Biochemist: A phenylalanine on one helix stands out at this site on the ribonuclease P protein component from Gammaproteobacteria. The binder is a nanobody, and both chains are numbered sequentially.

Target: MPVKQAFSSEVRLLTADDFTQVFQNGCCKAGDNAFLLLARHNQLEQPRLGLVIAKKQLKRAVDRNRVKRIARESFRHQLQALAGVDVVVLCRSGAFGLDKAEIRHHMNRLFDKIVRLNNP

Starting nanobody: EVQLLESGGGLVQPGGSLRLSCAASGRTGPLLLMGWFRQAPGKGREFVATIIWIVDRTYYGDSVKGRFTISRDNSKNTAYLQMNSLRAEDTAVYYCAAIAEDDSYISINGILEYWGQGTQVTVSS

Backbone model:
Amino acid sequence: MPVKQAFSSEVRLLTADDFTQVFQNGCCKAGDNAFLLLARHNQLEQPRLGLVIAKKQLKRAVDRNRVKRIARESFRHQLQALAGVDVVVLCRSGAFGLDKAEIRHHMNRLFDKIVRLNNP
Amino acid sequence: EVQLLESGGGLVQPGGSLRLSCAASGRTGPLLLMGWFRQAPGKGREFVATIIWIVDRTYYGDSVKGRFTISRDNSKNTAYLQMNSLRAEDTAVYYCAAIAEDDSYISINGILEYWGQGTQVTVSS
């Protein structure tokens, strides 16, 4: 029972259709110069997270993995507040060169905005 | 503000091909996402395809997978929808939609900010 913040397949957008549902039925978005979060209501009890981070945006694998890990951490800490919401994270040009603390600041702030937009 | 202009619609026989274009213009930076939706008479709007602009990643609706291809031309700020093996059920008005770089990133009325006026595609024998 110690792993209460694990990132399992139940909270991932896994298929192209999962991502398509966010693009087709998106309800809200929040972003800044580094990231854009797109959201939809998913009719599930669990939230789900999808990531769109390509080599063209962040050439080094270590940088891509850092963004992915921090996005997942921020998402995991909001599981209850994001219940029933699918979120797609898009990386933007402003993400280049950010360190770990900066990435975390952006992600936490944007996930908080998504929570607020879905829990008025 | 971004304006989207669709073109390339028309009448085609089943099995035929058409290429739609969606040109983005106006006061804005680069696009983030552009996509195509369609609406047949008496039906709701259906997702067709989207391209995430900067990463050149594409997604397709189930009804068009393998037949339609979305692409982009950065120099023209234009997305294309190549439609092959057209069927009668593809008859619809096709709309382009986009998310562009701008100062406002907060929305509660959906994720797509800009919509074109549509172009008619008719597939009939």

How do they meet?

Structural biologist: Every structure and outcome here is computed, and no binder has been made or assayed. That phenylalanine is the target's F23, surrounded by binder L33, T50, I52, Y59 and I111. CDR3 also runs along the target strand from C27 to G31 and reaches R92. Each step is compared with the parent sequence, the best design so far.

Biochemist: What happens with Y59->N in CDR2 and I111->W in CDR3?

Structural biologist: Predicted binding is much weaker. In the parent sequence, Y59 covers target A16, F19 and F23, while I111 nestles among F23, G26, C28 and L38. The variant has no reliable docked structure. Asparagine may cover too little or tryptophan may crowd its space, but the edits cannot be judged separately.

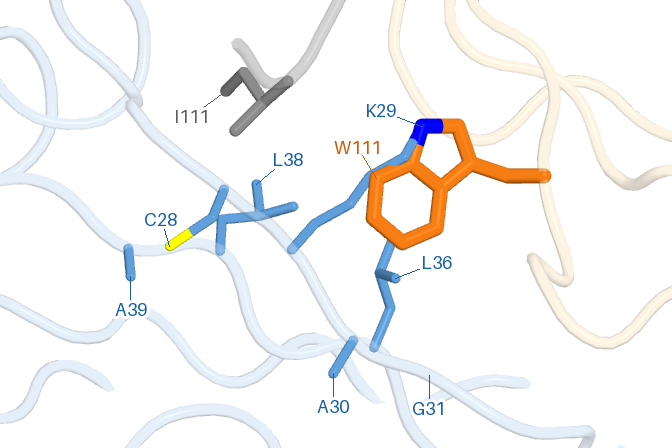
I111->W is overlaid on the earlier pose near target C28, K29 and L38, with the old side chain gray, the new one orange and target residues blue. Here and below, any dashes link polar atoms that lie close in one sampled model; the text follows the consensus of the predictions, so the two can differ.

Biochemist: And S107->V, in CDR3?

Structural biologist: It ranks far lower. S107 rests against target K29, and their backbones share a hydrogen bond. With valine, no dependable pose emerges. Perhaps a branched, nonpolar side chain does not fit where the chains run so close.

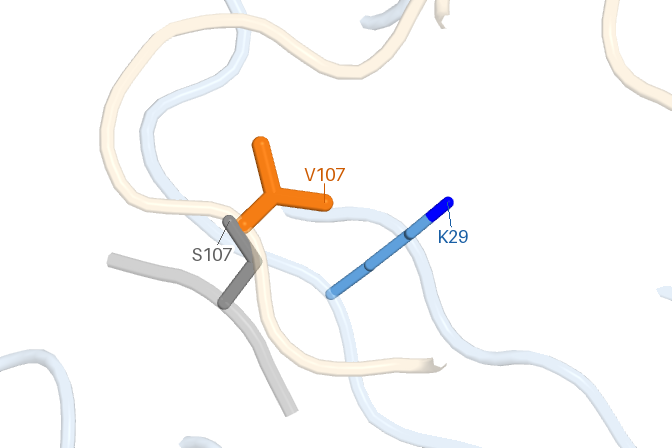
S107->V is shown beside target K29.

Biochemist: How about I111->M with E113->R, both in CDR3?

Structural biologist: The pair is predicted to impair binding severely, leaving the pose uncertain. Methionine replaces the compact isoleucine beside target F23 with a more flexible chain. E113 forms a salt bridge with target K29, which arginine would be expected to repel. Either edit could be responsible.

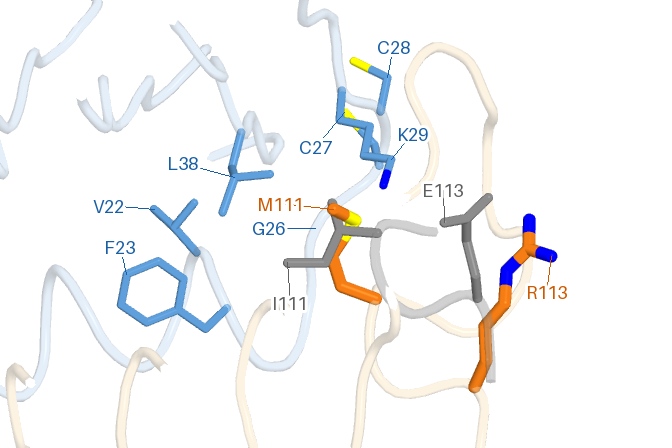
I111->M and E113->R appear with target residues including F23, C28, K29 and L38.

Biochemist: What does I108->R do in the same loop?

Structural biologist: Predicted binding is stronger, and the edit enters the parent sequence. Isoleucine only grazes target C27, C28 and L117, whereas arginine settles against L117. Its long stem may supply packing while its charged tip stays in water.

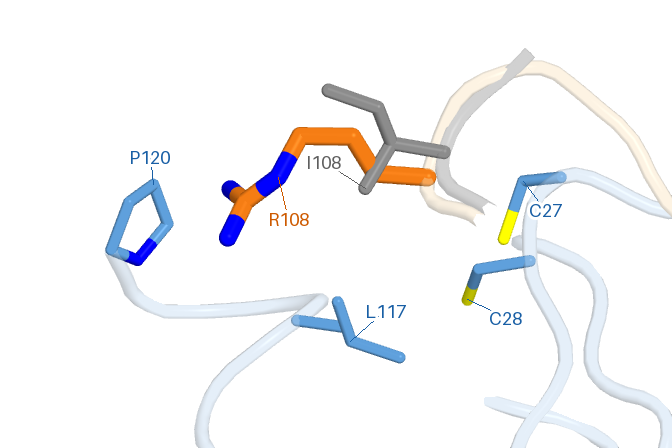
I108->R is drawn with target C27, C28, L117 and P120.

Biochemist: What about I99->E, near the start of CDR3?

Structural biologist: That ranks lower. I99 lightly brushes target K29, L36 and L38. Glutamate lies against K29 and L36 and gains a salt bridge to K29, but binder V55 loses target Q57, and I111 loses C28. The cost of placing a charge beside leucines may outweigh the new bridge.

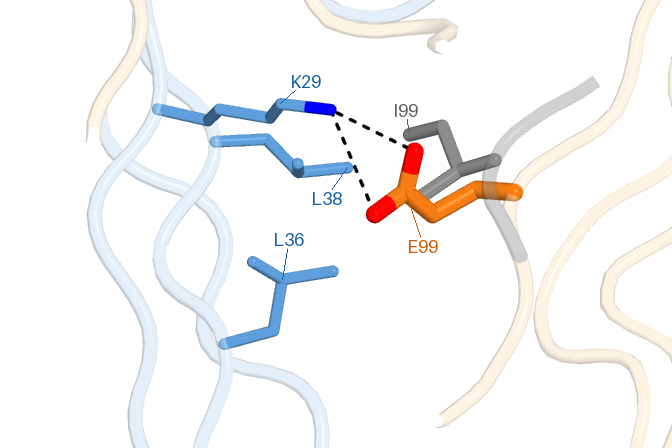
I99->E is shown with target K29, L36 and L38.

Biochemist: Suppose the edit is R108->W?

Structural biologist: The design ranks far below the parent sequence. Arginine's contact with target L117 gives way to a complex that cannot be modelled with confidence. A broad, rigid ring may be hard to accommodate there.

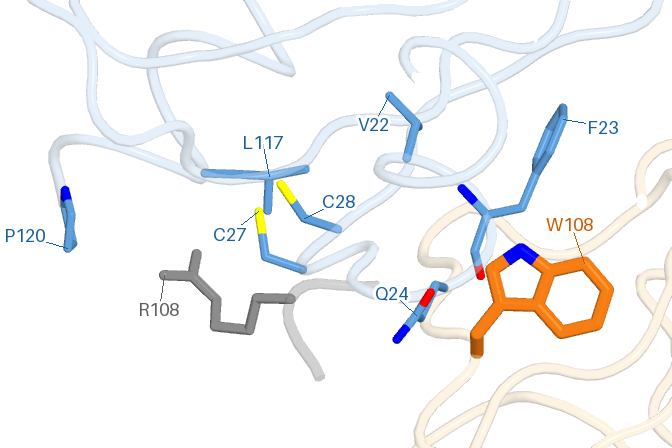
R108->W is overlaid on the earlier pose near target C27, C28, L117 and P120.

Biochemist: And R108->L?

Structural biologist: Predicted binding is weaker, so arginine stays. Leucine also meets target L117, so the contacts do not explain the difference. Since arginine outranks isoleucine, leucine and tryptophan, this position may prefer a flexible side chain with a polar end.

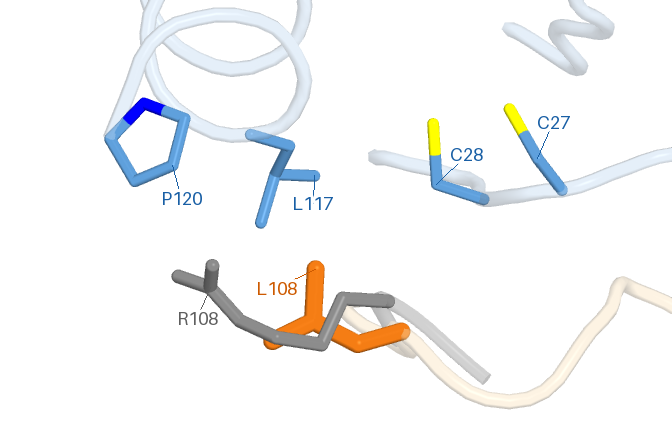
R108->L appears with target C27, C28, L117 and P120.

Biochemist: What comes of D56->G in CDR2 with Y105->S in CDR3?

Structural biologist: Predicted binding is essentially unchanged, and neither edit is kept. Binder D56 only skims target K56, and glycine makes no lasting contact. Y105 has backbone hydrogen bonds to target A30 and G31, lies against G31 and R92, and hydrogen-bonds to R92. Serine merely brushes the strand. Those tyrosine contacts seem dispensable, unless the glycine compensates.

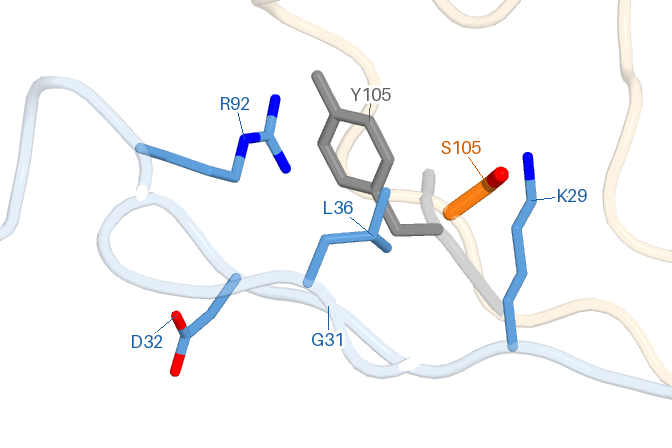
Y105->S is drawn with target K29, G31, D32, L36 and R92.

Biochemist: How do I106->Y and L112->F fare in CDR3?

Structural biologist: They are predicted to improve binding greatly, and both join the parent sequence. I106 lies against target K113 and L117, while tyrosine spans A30 and K113, linking strand and helix. Position 112 hardly reaches target F23 before or after. Elsewhere, binder F47 gains F23 and K65 forms a salt bridge with target D17, though I111 loses C28. The tyrosine is a tempting explanation, but the phenylalanine could help shape the loop.

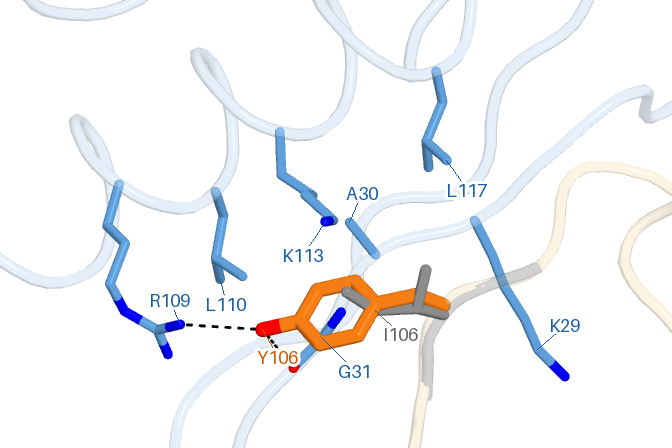
I106->Y is shown among target residues including A30, K113 and L117.

Biochemist: What about E101->L, Y105->S and E113->D together, all in CDR3?

Structural biologist: This step ranks higher, and all three are carried forward. Position 101 trades its salt bridge with target R92 for a backbone hydrogen bond. Y105, which by now rests on target G31 and D32, becomes a serine paired with G31 backbone to backbone. D113 keeps the salt bridge to K29. Binder L32, I99 and S104 gain packing, while S107 loses some. The loop may seat better, but no single edit can be credited.

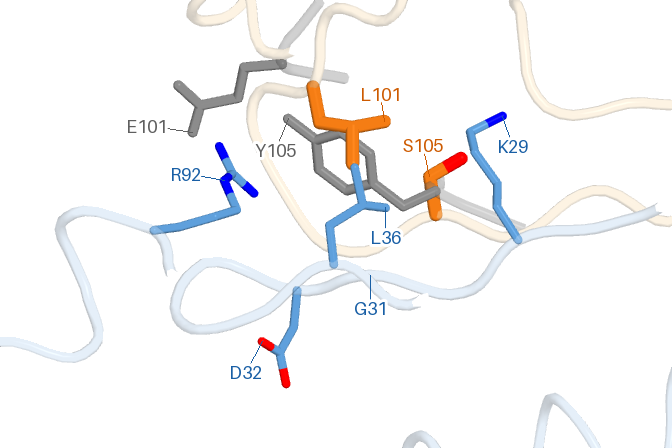
Y105->S and E101->L appear with target K29, G31, D32, L36 and R92.

Biochemist: And D102->K with N109->V, also in CDR3?

Structural biologist: The ranking hardly moves, and the parent sequence stands. Before and after, position 102 is at the fringe of target R92, and 109 at the fringe of C27. Binder I111 loses its packing against K29. Such peripheral positions may explain why even a charge reversal passes with little effect.

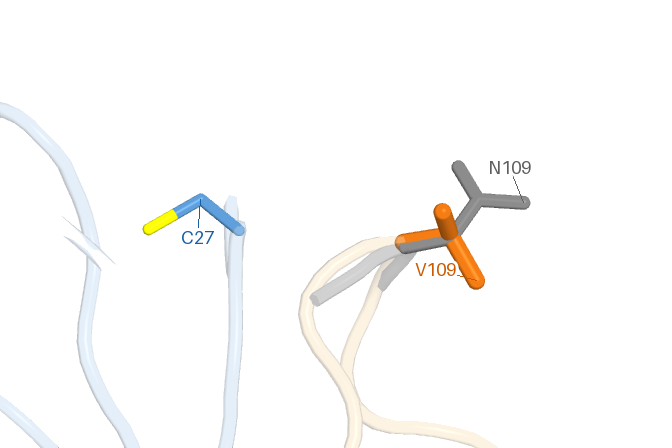
N109->V is shown beside target C27.

Biochemist: What follows from L33->Y in CDR1 and S105->T in CDR3?

Structural biologist: Much weaker predicted binding. L33 touches target F23, but tyrosine lies against L36 and L90 instead. Threonine keeps the backbone bond to G31 and adds contact with K29. Despite some gains elsewhere, binder L32 loses target L36 and R92, and binder I52 loses target V52. The ring may disturb the hydrophobic cluster, though its effect is not isolated.

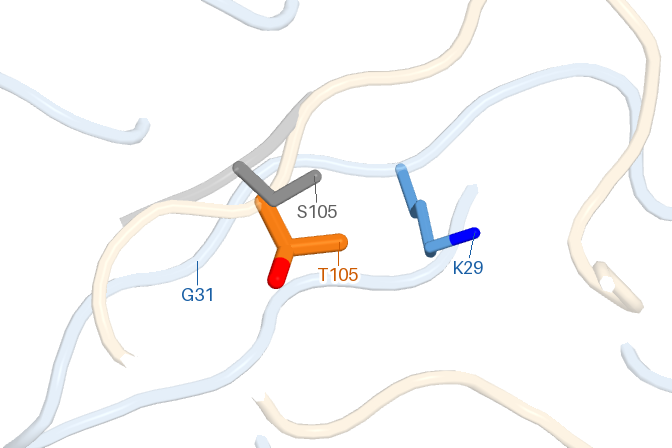
S105->T is drawn with target K29 and G31.

Biochemist: What does L32->Y do in CDR1?

Structural biologist: It is predicted to impair binding. Tyrosine keeps leucine's contacts with target L36 and R92, adds L90 and hydrogen-bonds to the C91 backbone. However, binder I52 loses L90, I99 loses L36, and Y106 loses a contact it has by now with L117. The larger residue seems to gain at its neighbors' expense.

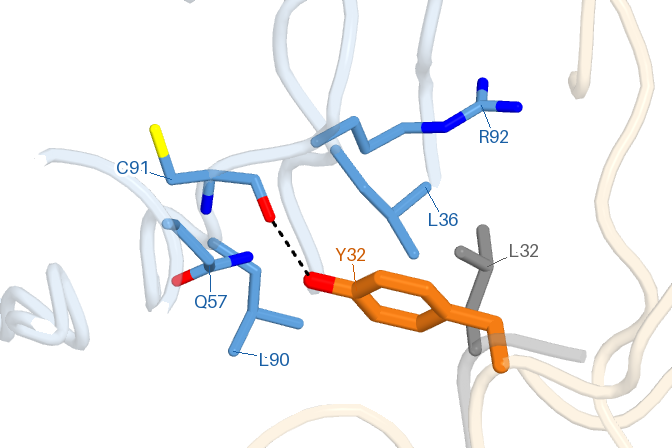
L32->Y appears with target L36, Q57, L90, C91 and R92.

Biochemist: How about Y59->Q in CDR2 with F112->Y in CDR3?

Structural biologist: That pair ranks far lower. Glutamine touches target T20 and F23 but gives up A16 and F19. Y112 gains a hydrogen bond to the F23 backbone, which phenylalanine scarcely approaches, while binder T50 loses F23. Poorer coverage of the helix is a plausible cause, although either edit may contribute.

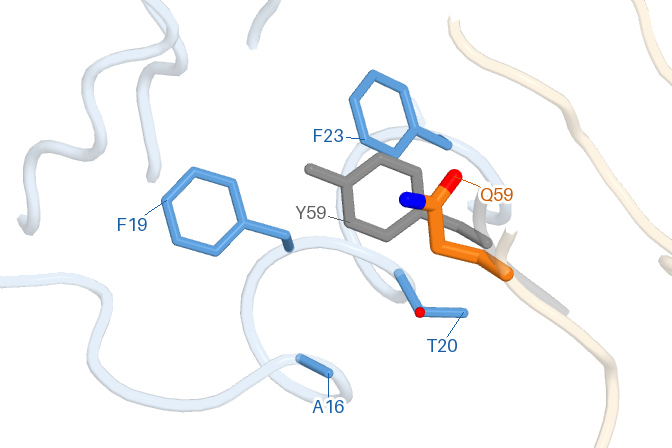
Y59->Q is shown with target A16, F19, T20 and F23.

Biochemist: And Y59->I in CDR2 with D103->I in CDR3?

Structural biologist: Predicted binding is far weaker. I59 likewise meets target T20 and F23 without reaching A16 or F19. Position 103 stays marginal, and binder L101 loses its backbone bond to R92. Every replacement of Y59 comes with another edit, but together they suggest that the ring's reach matters.

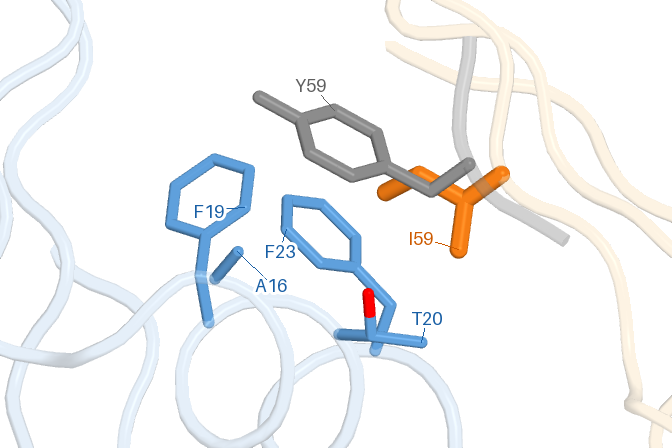
Y59->I is drawn with target A16, F19, T20 and F23.

Biochemist: Which design comes out best?

Structural biologist: The one carrying E101->L, Y105->S, I106->Y, I108->R, L112->F and E113->D. Its predicted binding is much stronger than the starting design's, and its interface is modelled with confidence.

Final nanobody: EVQLLESGGGLVQPGGSLRLSCAASGRTGPLLLMGWFRQAPGKGREFVATIIWIVDRTYYGDSVKGRFTISRDNSKNTAYLQMNSLRAEDTAVYYCAAIALDDSSYSRNGIFDYWGQGTQVTVSS

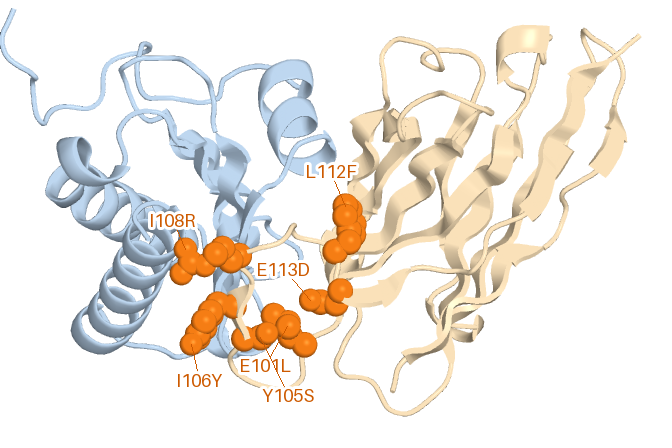
The whole final complex shows the target in pale blue, the binder in pale orange and the side chains that differ from the start as orange spheres.

Biochemist: So what does this target want from a binder?

Structural biologist: The predictions favor a close hydrophobic fit around target F23, supplied by binder L33, F47, T50, I52 and I111, with Y59 extending to A16 and F19. They favor backbone pairing with the target's C27 to G31 strand through S105, S107 and G110, and an acid at binder 113 facing K29. Near target L117, they favor R108 and Y106, the latter together with F112. Beside target L36, moderately sized nonpolar residues suit binder 32 and 99.

They disfavor valine at 107, tryptophan or leucine at 108, glutamate at 99 and tyrosine at 32. On the less certain evidence of combined edits, they also argue against replacing L33, Y59 or I111, or reversing the charge at 113. An added hydrogen bond or salt bridge is not enough when the surrounding packing suffers.